Student: The target is a YhcG N-terminal domain-containing protein from Enterobacteriaceae, possibly just one domain of it.

Target sequence: MTTPTSLQDADDYQQIHNGIVRLLDTARTETVRSINALMTATYWEIGRRIVEFEQGGESRAAYGAQLIERLSVDLNQRYKRGFSMVNIRQMRMFYLYFQQIEIQQTLSGESQNLIQLAKTFPLPWSAYVRLLSVKNADARTFL

Starting minibinder, 72 residues: NVLAELDIILEQFEDQLPPEVMRALRAYARELDRQGWTVSEAIVEILQALADYFGIDDAEEEEERRRRRRRR

Structure prediction before any mutation:
């Protein structure tokens, strides 16, 4: 054991250093959570628009898989990632599972509606994808 | 207006980003507006840019990592 004063000085410095690091890490974690919630809200909105287009008539309903395929191609040309056919189907299913929220989305401009919607979905999109995997197994005959 | 709607989103992060990054994102927002992007399209693009800056994986990448961990 070294001198207690020398160890205490190093330990005191480590405590303030670790406290500052934890504070900075906490701020980063909350920012990441906010981005994830907003992204999840956009995916809900995309799912809503797909479902509403399909419900706009029987000819639109016949576009089912073709609509999602066309969206995947077009959205991947416009955006860097995240619009595989699988992921877009999950957005559609996500909306169907959480339909009760549509009233909130008409209150304000699109960004304010998105911010409000994000408060409903605090988890990252990947967590809701896993939840949908369980529900998809239970709803297999539905699809 | 695209610029007004994107500014509402970006304001959520103004205190978490360096001013030079905020200026770059606002310039990008102006470019998206010039190119004729809709509000919805521009929001998705801005959120993806923010996710890239903070190193956030998308759901497909995260699901693959979880699948690989479970198989081990």
């Amino acid at each position: 054991m070294t001198t207690p004063t020398s160890l205490q000085d190093a330990d005191d410095y480590q405590q303030i250093h670790n406290g500052i690091v934890r504070l900075l890490d906490t701020a980063r974690t909350e920012t990441v959570r906010s981005i994830n919630a907003l992204m999840t809200a956009t995916y809900w909105e995309i799912g809503r628009r797909i479902v509403e287009f399909e419900q706009g008539g029987e000819s639109r309903a016949a576009y089912g898989a073709q609509l999602i395929e066309r969206l995947s191609v077009d959205l991947n040309q416009r955006y860097k990632r995240g619009f595989s056919m699988v992921n877009i189907r999950q957005m559609r299913m996500f909306y169907l599972y959480f339909q009760q929220i549509e009233i909130q989305q008409t209150l304000s401009g699109e960004s304010q509606n998105l911010i409000q919607l994000a408060k409903t979905f605090p988890l990252p999109w990947s967590a809701y994808v896993r939840l949908l995997s369980v529900k998809n197994a239970d709803a297999r005959t539905f699809l | 207006n695209v610029l007004a709607e994107l500014d509402i989103i970006l304001e959520q992060f103004e205190d978490q980003l360096p001013p030079e990054v905020m200026r770059a994102l606002r310039a990008y927002a102006r470019e998206l507006d010039r190119q004729g992007w809709t509000v919805s399209e521009a929001i998705v693009e801005i959120l993806q840019a923010l996710a890239d800056y903070f190193g956030i994986d998308d759901a497909e990448e995260e699901e693959e990592r979880r699948r690989r961990r479970r198989r081990r």

Where does the binder sit?

Tutor: On a mostly helical site. The target offers a nonpolar surface around Ile35, Leu38, Met39, Tyr79 and Phe83, the basic residues Arg78 and Arg81, a loop running through Ser84, and a stretch from Gly109 to Ile115. All structures here are computed, so every effect on binding is a prediction, not a measurement.

Student: What happens in the first round, with E41W?

Tutor: Predicted binding is reduced. Glu41, on binder helix 3, forms a salt bridge with target Arg78 and a backbone hydrogen bond to Tyr79. With tryptophan, the binder cannot be placed reliably, plausibly because a bulky neutral ring replaces the charge partner of Arg78. The starting sequence remains the working design.

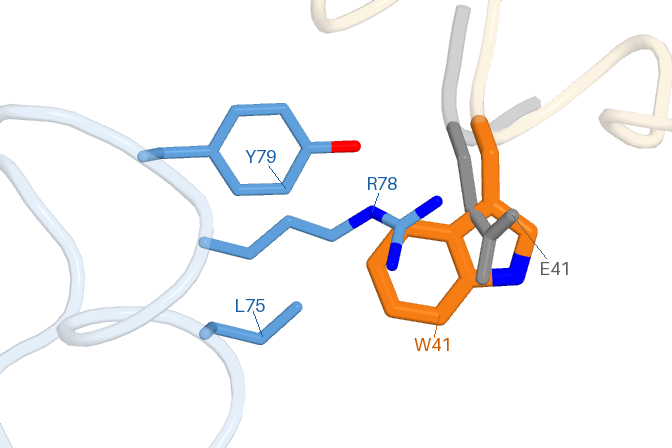
E41W beside target Arg78 and Tyr79, with the old side chain gray, the new one orange and target residues blue. Dashes in these pictures mark polar contacts in a single prediction; only those that persist from model to model count as bonds in the text.

Student: And Q35E/V44I/A51Q?

Tutor: The modelled interaction gets stronger, and all three edits carry forward. On binder helix 3, Ala51 only grazes the target, whereas Gln51 reaches far enough to hydrogen-bond with its Arg81. Ile44 keeps valine's contacts with target Tyr79 and Phe83, though not Thr42. Binder position 35, on helix 2, makes no lasting contact either way. The new hydrogen bond may help, but no edit is isolated.

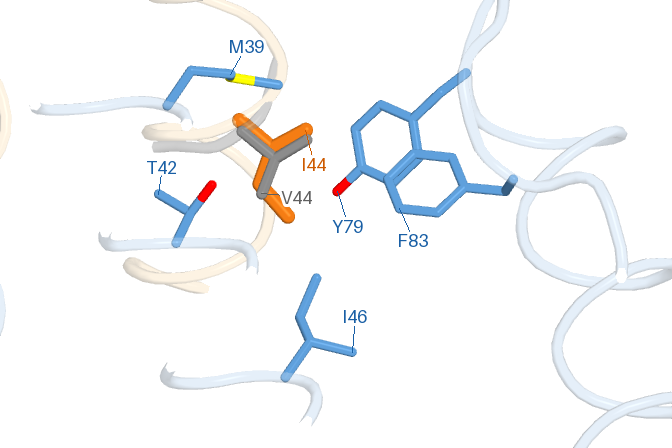
V44I among target Met39, Thr42, Ile46, Tyr79 and Phe83.

Student: What does E61R do?

Tutor: It weakens the modelled interaction and is dropped. Glu61, on binder helix 4, lies at the fringe of target Arg81. Arginine there brings positive charges together, so repulsion is the likely cost, even at a position with little direct contact.

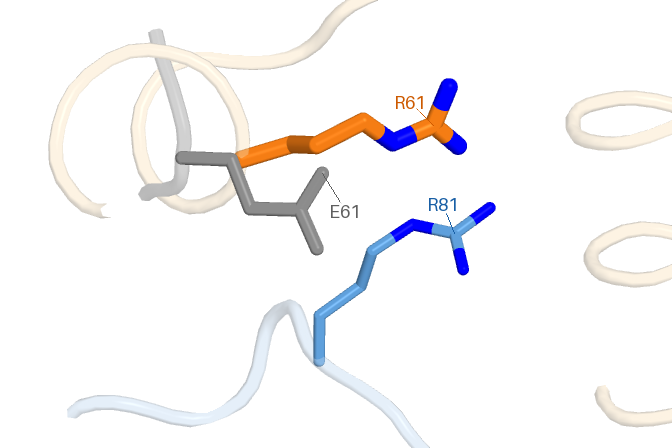
E61R near target Arg81, with the old binder overlaid on the new pose.

Student: How does E41R/D52L fare?

Tutor: Predicted binding is greatly reduced, and no dependable binding arrangement emerges. Both edits remove acids from binder helix 3: Glu41 pairs with target Arg78, and Asp52 with target Lys80 and Arg81. Losing those salt bridges while adding a positive charge probably suits this basic patch poorly. Neither edit is kept.

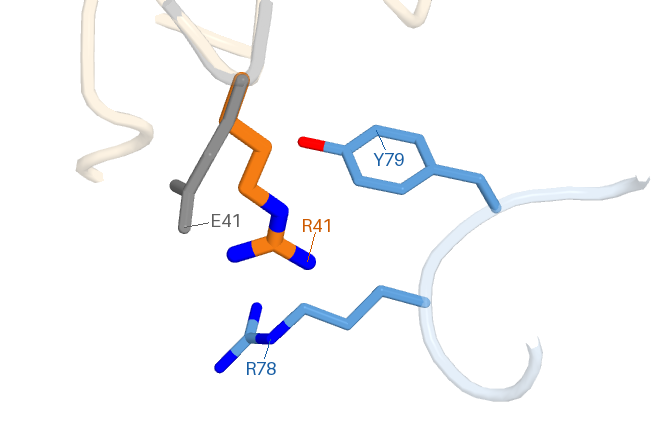
E41R beside target Arg78 and Tyr79.

Student: What about I9R/E41I/L47I?

Tutor: The modelled interaction gets much weaker, leaving the binder's position uncertain. In the working design, which stays, Ile9 on helix 1 rests against target Ser111 and Ile115, and Leu47 on helix 3 against target Leu38 and Met39. The edits put a charge at one packing position, reshape another and remove the Glu41 salt bridge. Any of these could contribute.

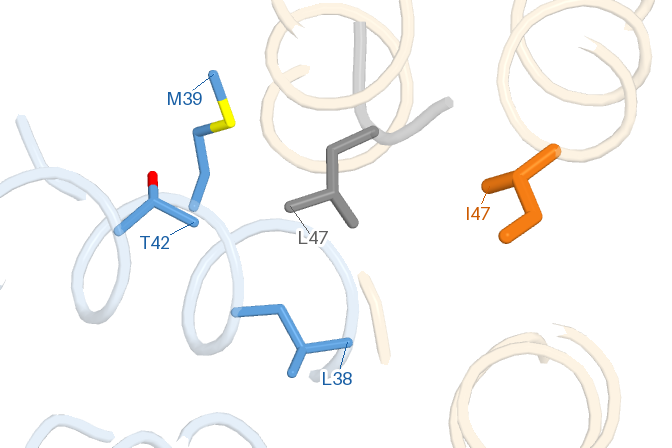
L47I near target Leu38, Met39 and Thr42, with the variant overlaid on the earlier pose.

Student: The next round is I44L/I56M. What follows?

Tutor: Predicted binding is reduced, so both are set aside. Binder Leu44 still meets target Tyr79 and Phe83 and adds Met39, while Met56, in a binder loop, retains isoleucine's contacts with target Val32 and Ile35. Elsewhere, binder Gln51 loses its hydrogen bond to Arg81, and binder Asp52 its salt bridge to Lys80. The new shapes may shift helix 3 enough to disturb those polar links.

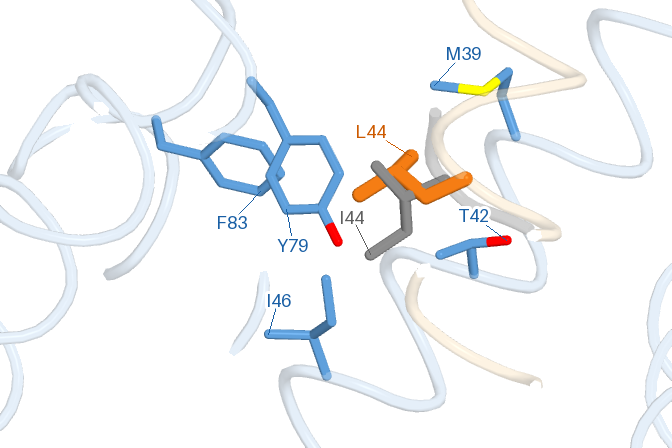
I44L among target Met39, Thr42, Ile46, Tyr79 and Phe83.

Student: And Q48L/A59Q?

Tutor: This pair improves predicted binding and joins the working design. On binder helix 3, Leu48 gives up glutamine's side-chain hydrogen bond to target Arg81, keeps the backbone one, and settles against target Met39 and Tyr79. On helix 4, Gln59 touches only target Val129, where alanine also meets Trp125 and Ser126. The binder's Gln51 bond to Arg81 and Asp52 bridge to Lys80 disappear here too, so their loss alone hardly explains the previous round. Added nonpolar packing may outweigh the losses, though credit cannot be divided.

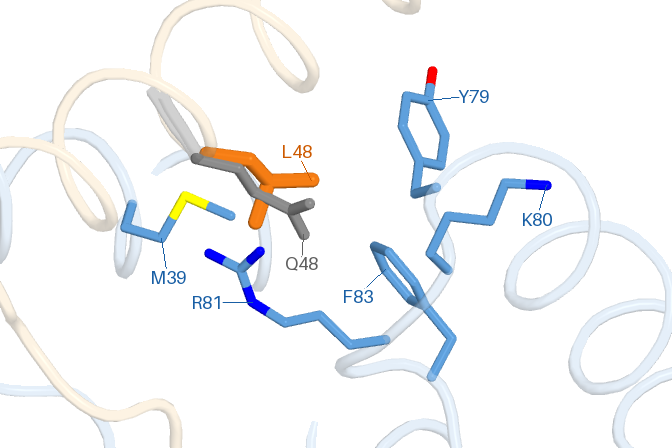
Q48L beside target Met39, Tyr79, Arg81 and Phe83.

Student: What comes of E5F/L47V/R66L?

Tutor: A large reduction in predicted binding, with no trustworthy placement, so none is retained. Glu5, on binder helix 1, hydrogen-bonds to target Glu110 and Ser111, and phenylalanine's side chain cannot do that. Valine at binder position 47 has less reach toward target Leu38 and Met39. Replacing Arg66 on binder helix 4 removes a like charge near target Arg130, but any benefit is apparently swamped.

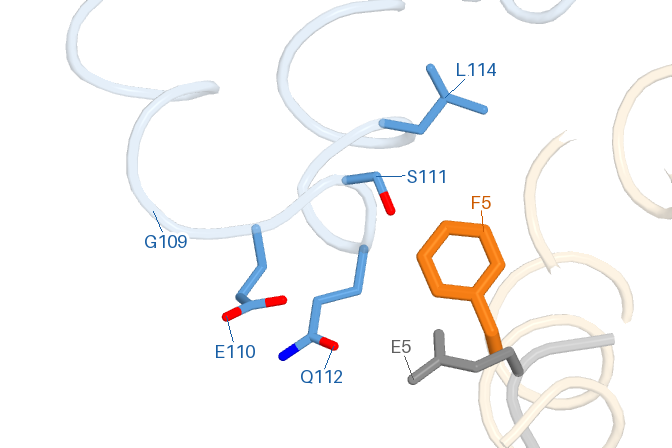
E5F beside target Gly109, Glu110 and Ser111.

Student: How about V39I/L47A?

Tutor: The modelled interaction becomes far weaker, and the working design stands. On binder helix 3, Val39 lies against target Glu110, and Leu47 covers target Leu38 and Met39. The variant has no reliable pose to inspect. Alanine would probably leave a gap over that nonpolar surface, although the larger Ile39 could also interfere.

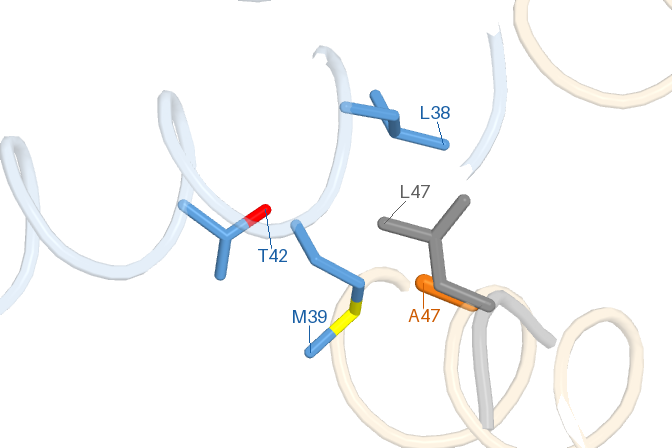
L47A facing target Leu38, Met39 and Thr42.

Student: What does F13V do alone?

Tutor: It reduces predicted binding and is discarded. Phe13, on binder helix 1, spans target Thr31, Ser34, Ile35 and Leu38, while valine reaches only Thr31 and Ile35. Binder Ile9 also loses touch with Ile115, and binder Gln16 loses its hydrogen bond to Thr31. The large ring seems both to cover the target helix and to seat its own neighbours.

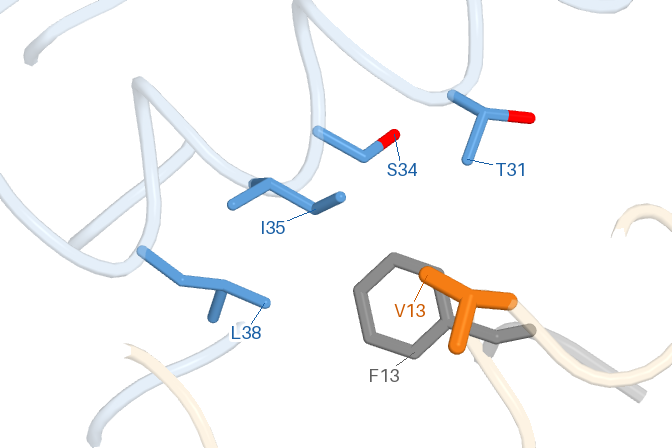
F13V against target Thr31, Ser34, Ile35 and Leu38.

Student: And the round with I9N/V39R/F54Q?

Tutor: Predicted binding is sharply reduced, and the complex has no convincing geometry. Phe54, on binder helix 3, lies across target Arg28, Thr31, Val32 and Ile35. Binder Ile9 meets Ser111 and Ile115, and binder Val39 meets Glu110. Making them all polar or charged probably strips away packing, even though arginine might in principle pair with target Glu110. Nothing carries forward.

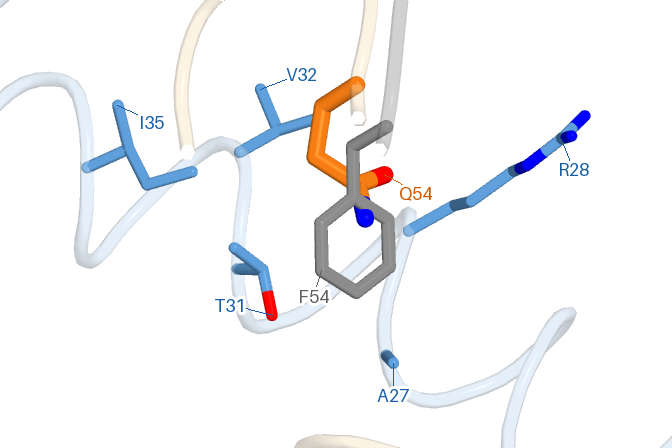
F54Q beside target Arg28, Thr31, Val32 and Ile35.

Student: What is the result of I44L/L47P?

Tutor: A much weaker modelled interaction, without a settled pose, so both are dropped. Beforehand, binder Ile44 touches target Tyr79, and binder Leu47 touches Leu38 and Met39. Proline lacks both leucine's reach and the backbone NH that a helix uses for hydrogen bonding, so it may distort helix 3. Leu44 may add to the cost.

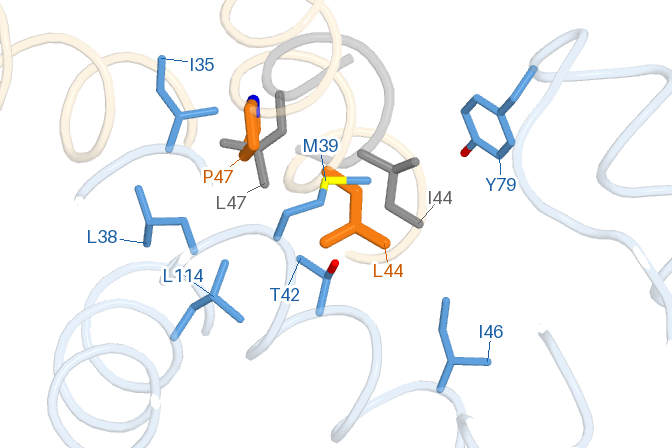
I44L/L47P near target Leu38, Met39, Thr42 and Tyr79, with the variant overlaid on the earlier pose.

Student: What about E60D?

Tutor: Predicted binding is improved, and Asp60 enters the working design. On binder helix 4, it preserves glutamate's contact with target Gly82 and hydrogen bonds to Ser84, and adds a bond to the backbone of Phe83. Binder Ile43 also gains contact with Leu114, and binder Gln59 with Asn87. The charge is the same, which suggests that the shorter side chain fits this target loop better.

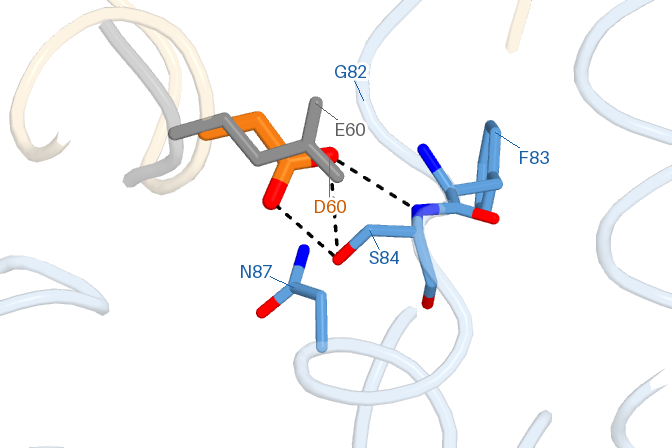
E60D beside target Gly82, Phe83, Ser84 and Asn87.

Student: How does Y28K/E62L turn out?

Tutor: The modelled interaction gets stronger, and both edits are kept. Binder position 28, on helix 2, has no stable target contact before or after. On helix 4, Glu62 has none either, and Leu62 merely brushes target Ser126. These contacts do not explain the gain.

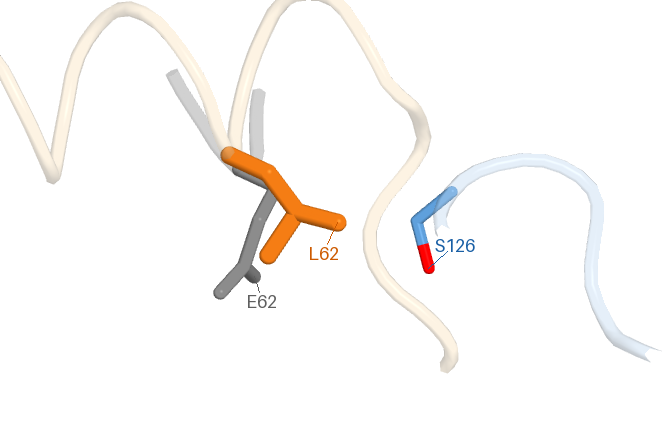
E62L near target Ser126.

Student: And D60E?

Tutor: Going back to glutamate reduces predicted binding, so Asp60 stays. Binder Glu60 still hydrogen-bonds to the target backbone, at Gly82, Phe83 and Ser84, but loses the bond to the Ser84 side chain. Binder Gln59 parts from Asn87, and binder Glu5 loses its bond to the Glu110 backbone. Since either acid can reach Phe83, aspartate's advantage probably lies in how it seats the binder overall.

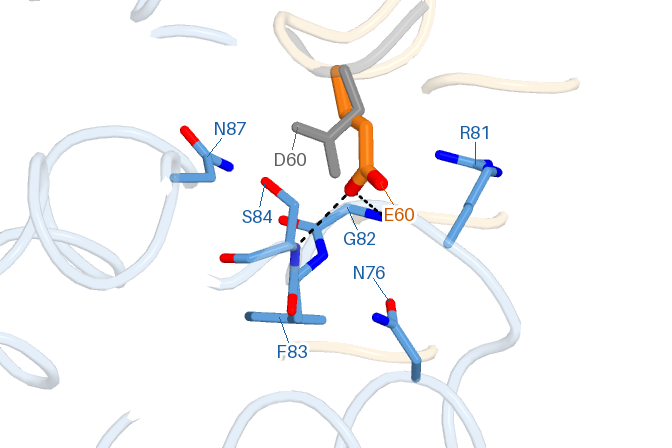
D60E beside target Gly82, Phe83, Ser84 and Asn87.

Student: What happens with I8V/D33A?

Tutor: Predicted binding is essentially unchanged, and the working design stays as it is. Val8, on binder helix 1, meets target Ser111 and Gln112 just as isoleucine does, and position 33 on binder helix 2 has no persistent contact in either form. Binder Leu48 picks up contact with Met39, without evident benefit.

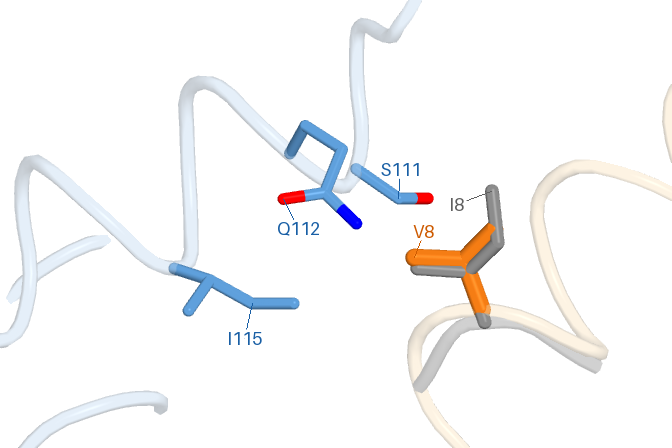
I8V beside target Ser111, Gln112 and Ile115.

Student: And F13L/E45Q/Q59K?

Tutor: The modelled interaction gets far weaker, and none is adopted. Binder Leu13 retains only target Leu38 from the surface phenylalanine covers. Binder Lys59 no longer engages the target, whereas Gln59 meets Asn87, Trp125, Ser126 and Val129. Gln45, on binder helix 3, keeps glutamate's contact with target Tyr79. New hydrogen bonds from binder Gln16 and Ser40 do not compensate, so lost packing at 13 and 59 is a plausible cause.

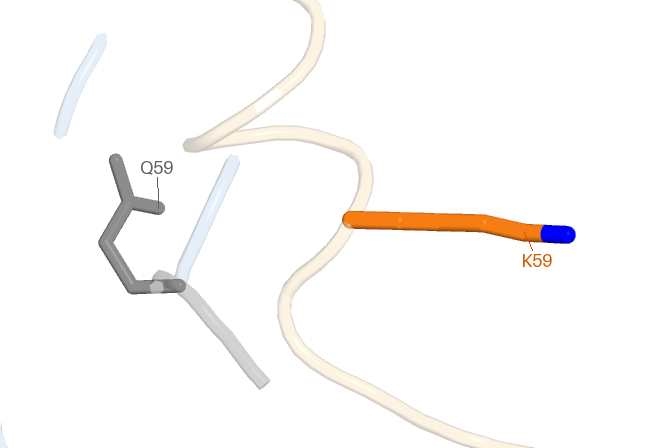
Q59K, with the old binder overlaid on the new pose and no target residue near enough to draw.

Student: Which design is best overall?

Tutor: The one carrying Y28K/Q35E/V44I/Q48L/A51Q/A59Q/E60D/E62L. Its predicted binding is greatly improved over the start, and its interface is modelled with confidence.

Final sequence: NVLAELDIILEQFEDQLPPEVMRALRAKARELDREGWTVSEAIIEILLALQDYFGIDDQDELEERRRRRRRR

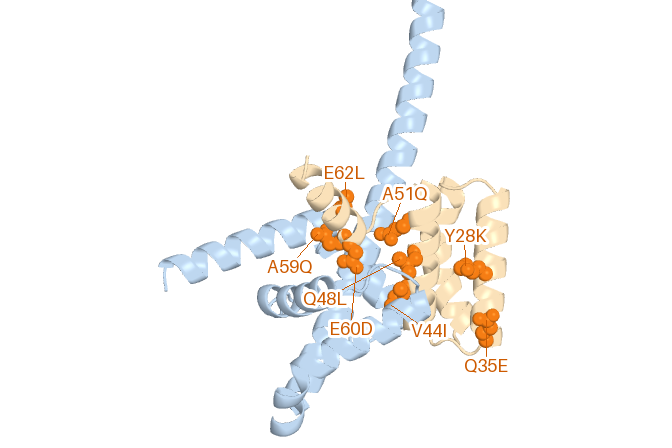
The final complex, with the target pale blue, the binder pale orange and side chains that differ from the start as orange spheres.

Student: So what does this target want from a binder?

Tutor: The predictions favor a nonpolar core bordered by well-placed acids. Single edits give the clearest evidence: a large ring at binder position 13 over target Thr31 to Leu38, glutamate at 41 opposite target Arg78, and the shorter acid, aspartate, at 60 against the target's Gly82 to Ser84 loop.

Grouped edits more tentatively favor binder Ile44, Leu47 and Leu48 over the target surface of Leu38, Met39, Tyr79 and Phe83. Every variant replacing Leu47 has far weaker predicted binding, though each carries other edits. Similar evidence supports nonpolar binder residues Ile9, Val39 and Phe54, the acids Glu5 and Asp52, and Gln59, while position 8 appears to accept valine or isoleucine.

The predictions argue against positive charge near target Arg78 and Arg81, smaller or polar side chains in the core, and proline within binder helix 3.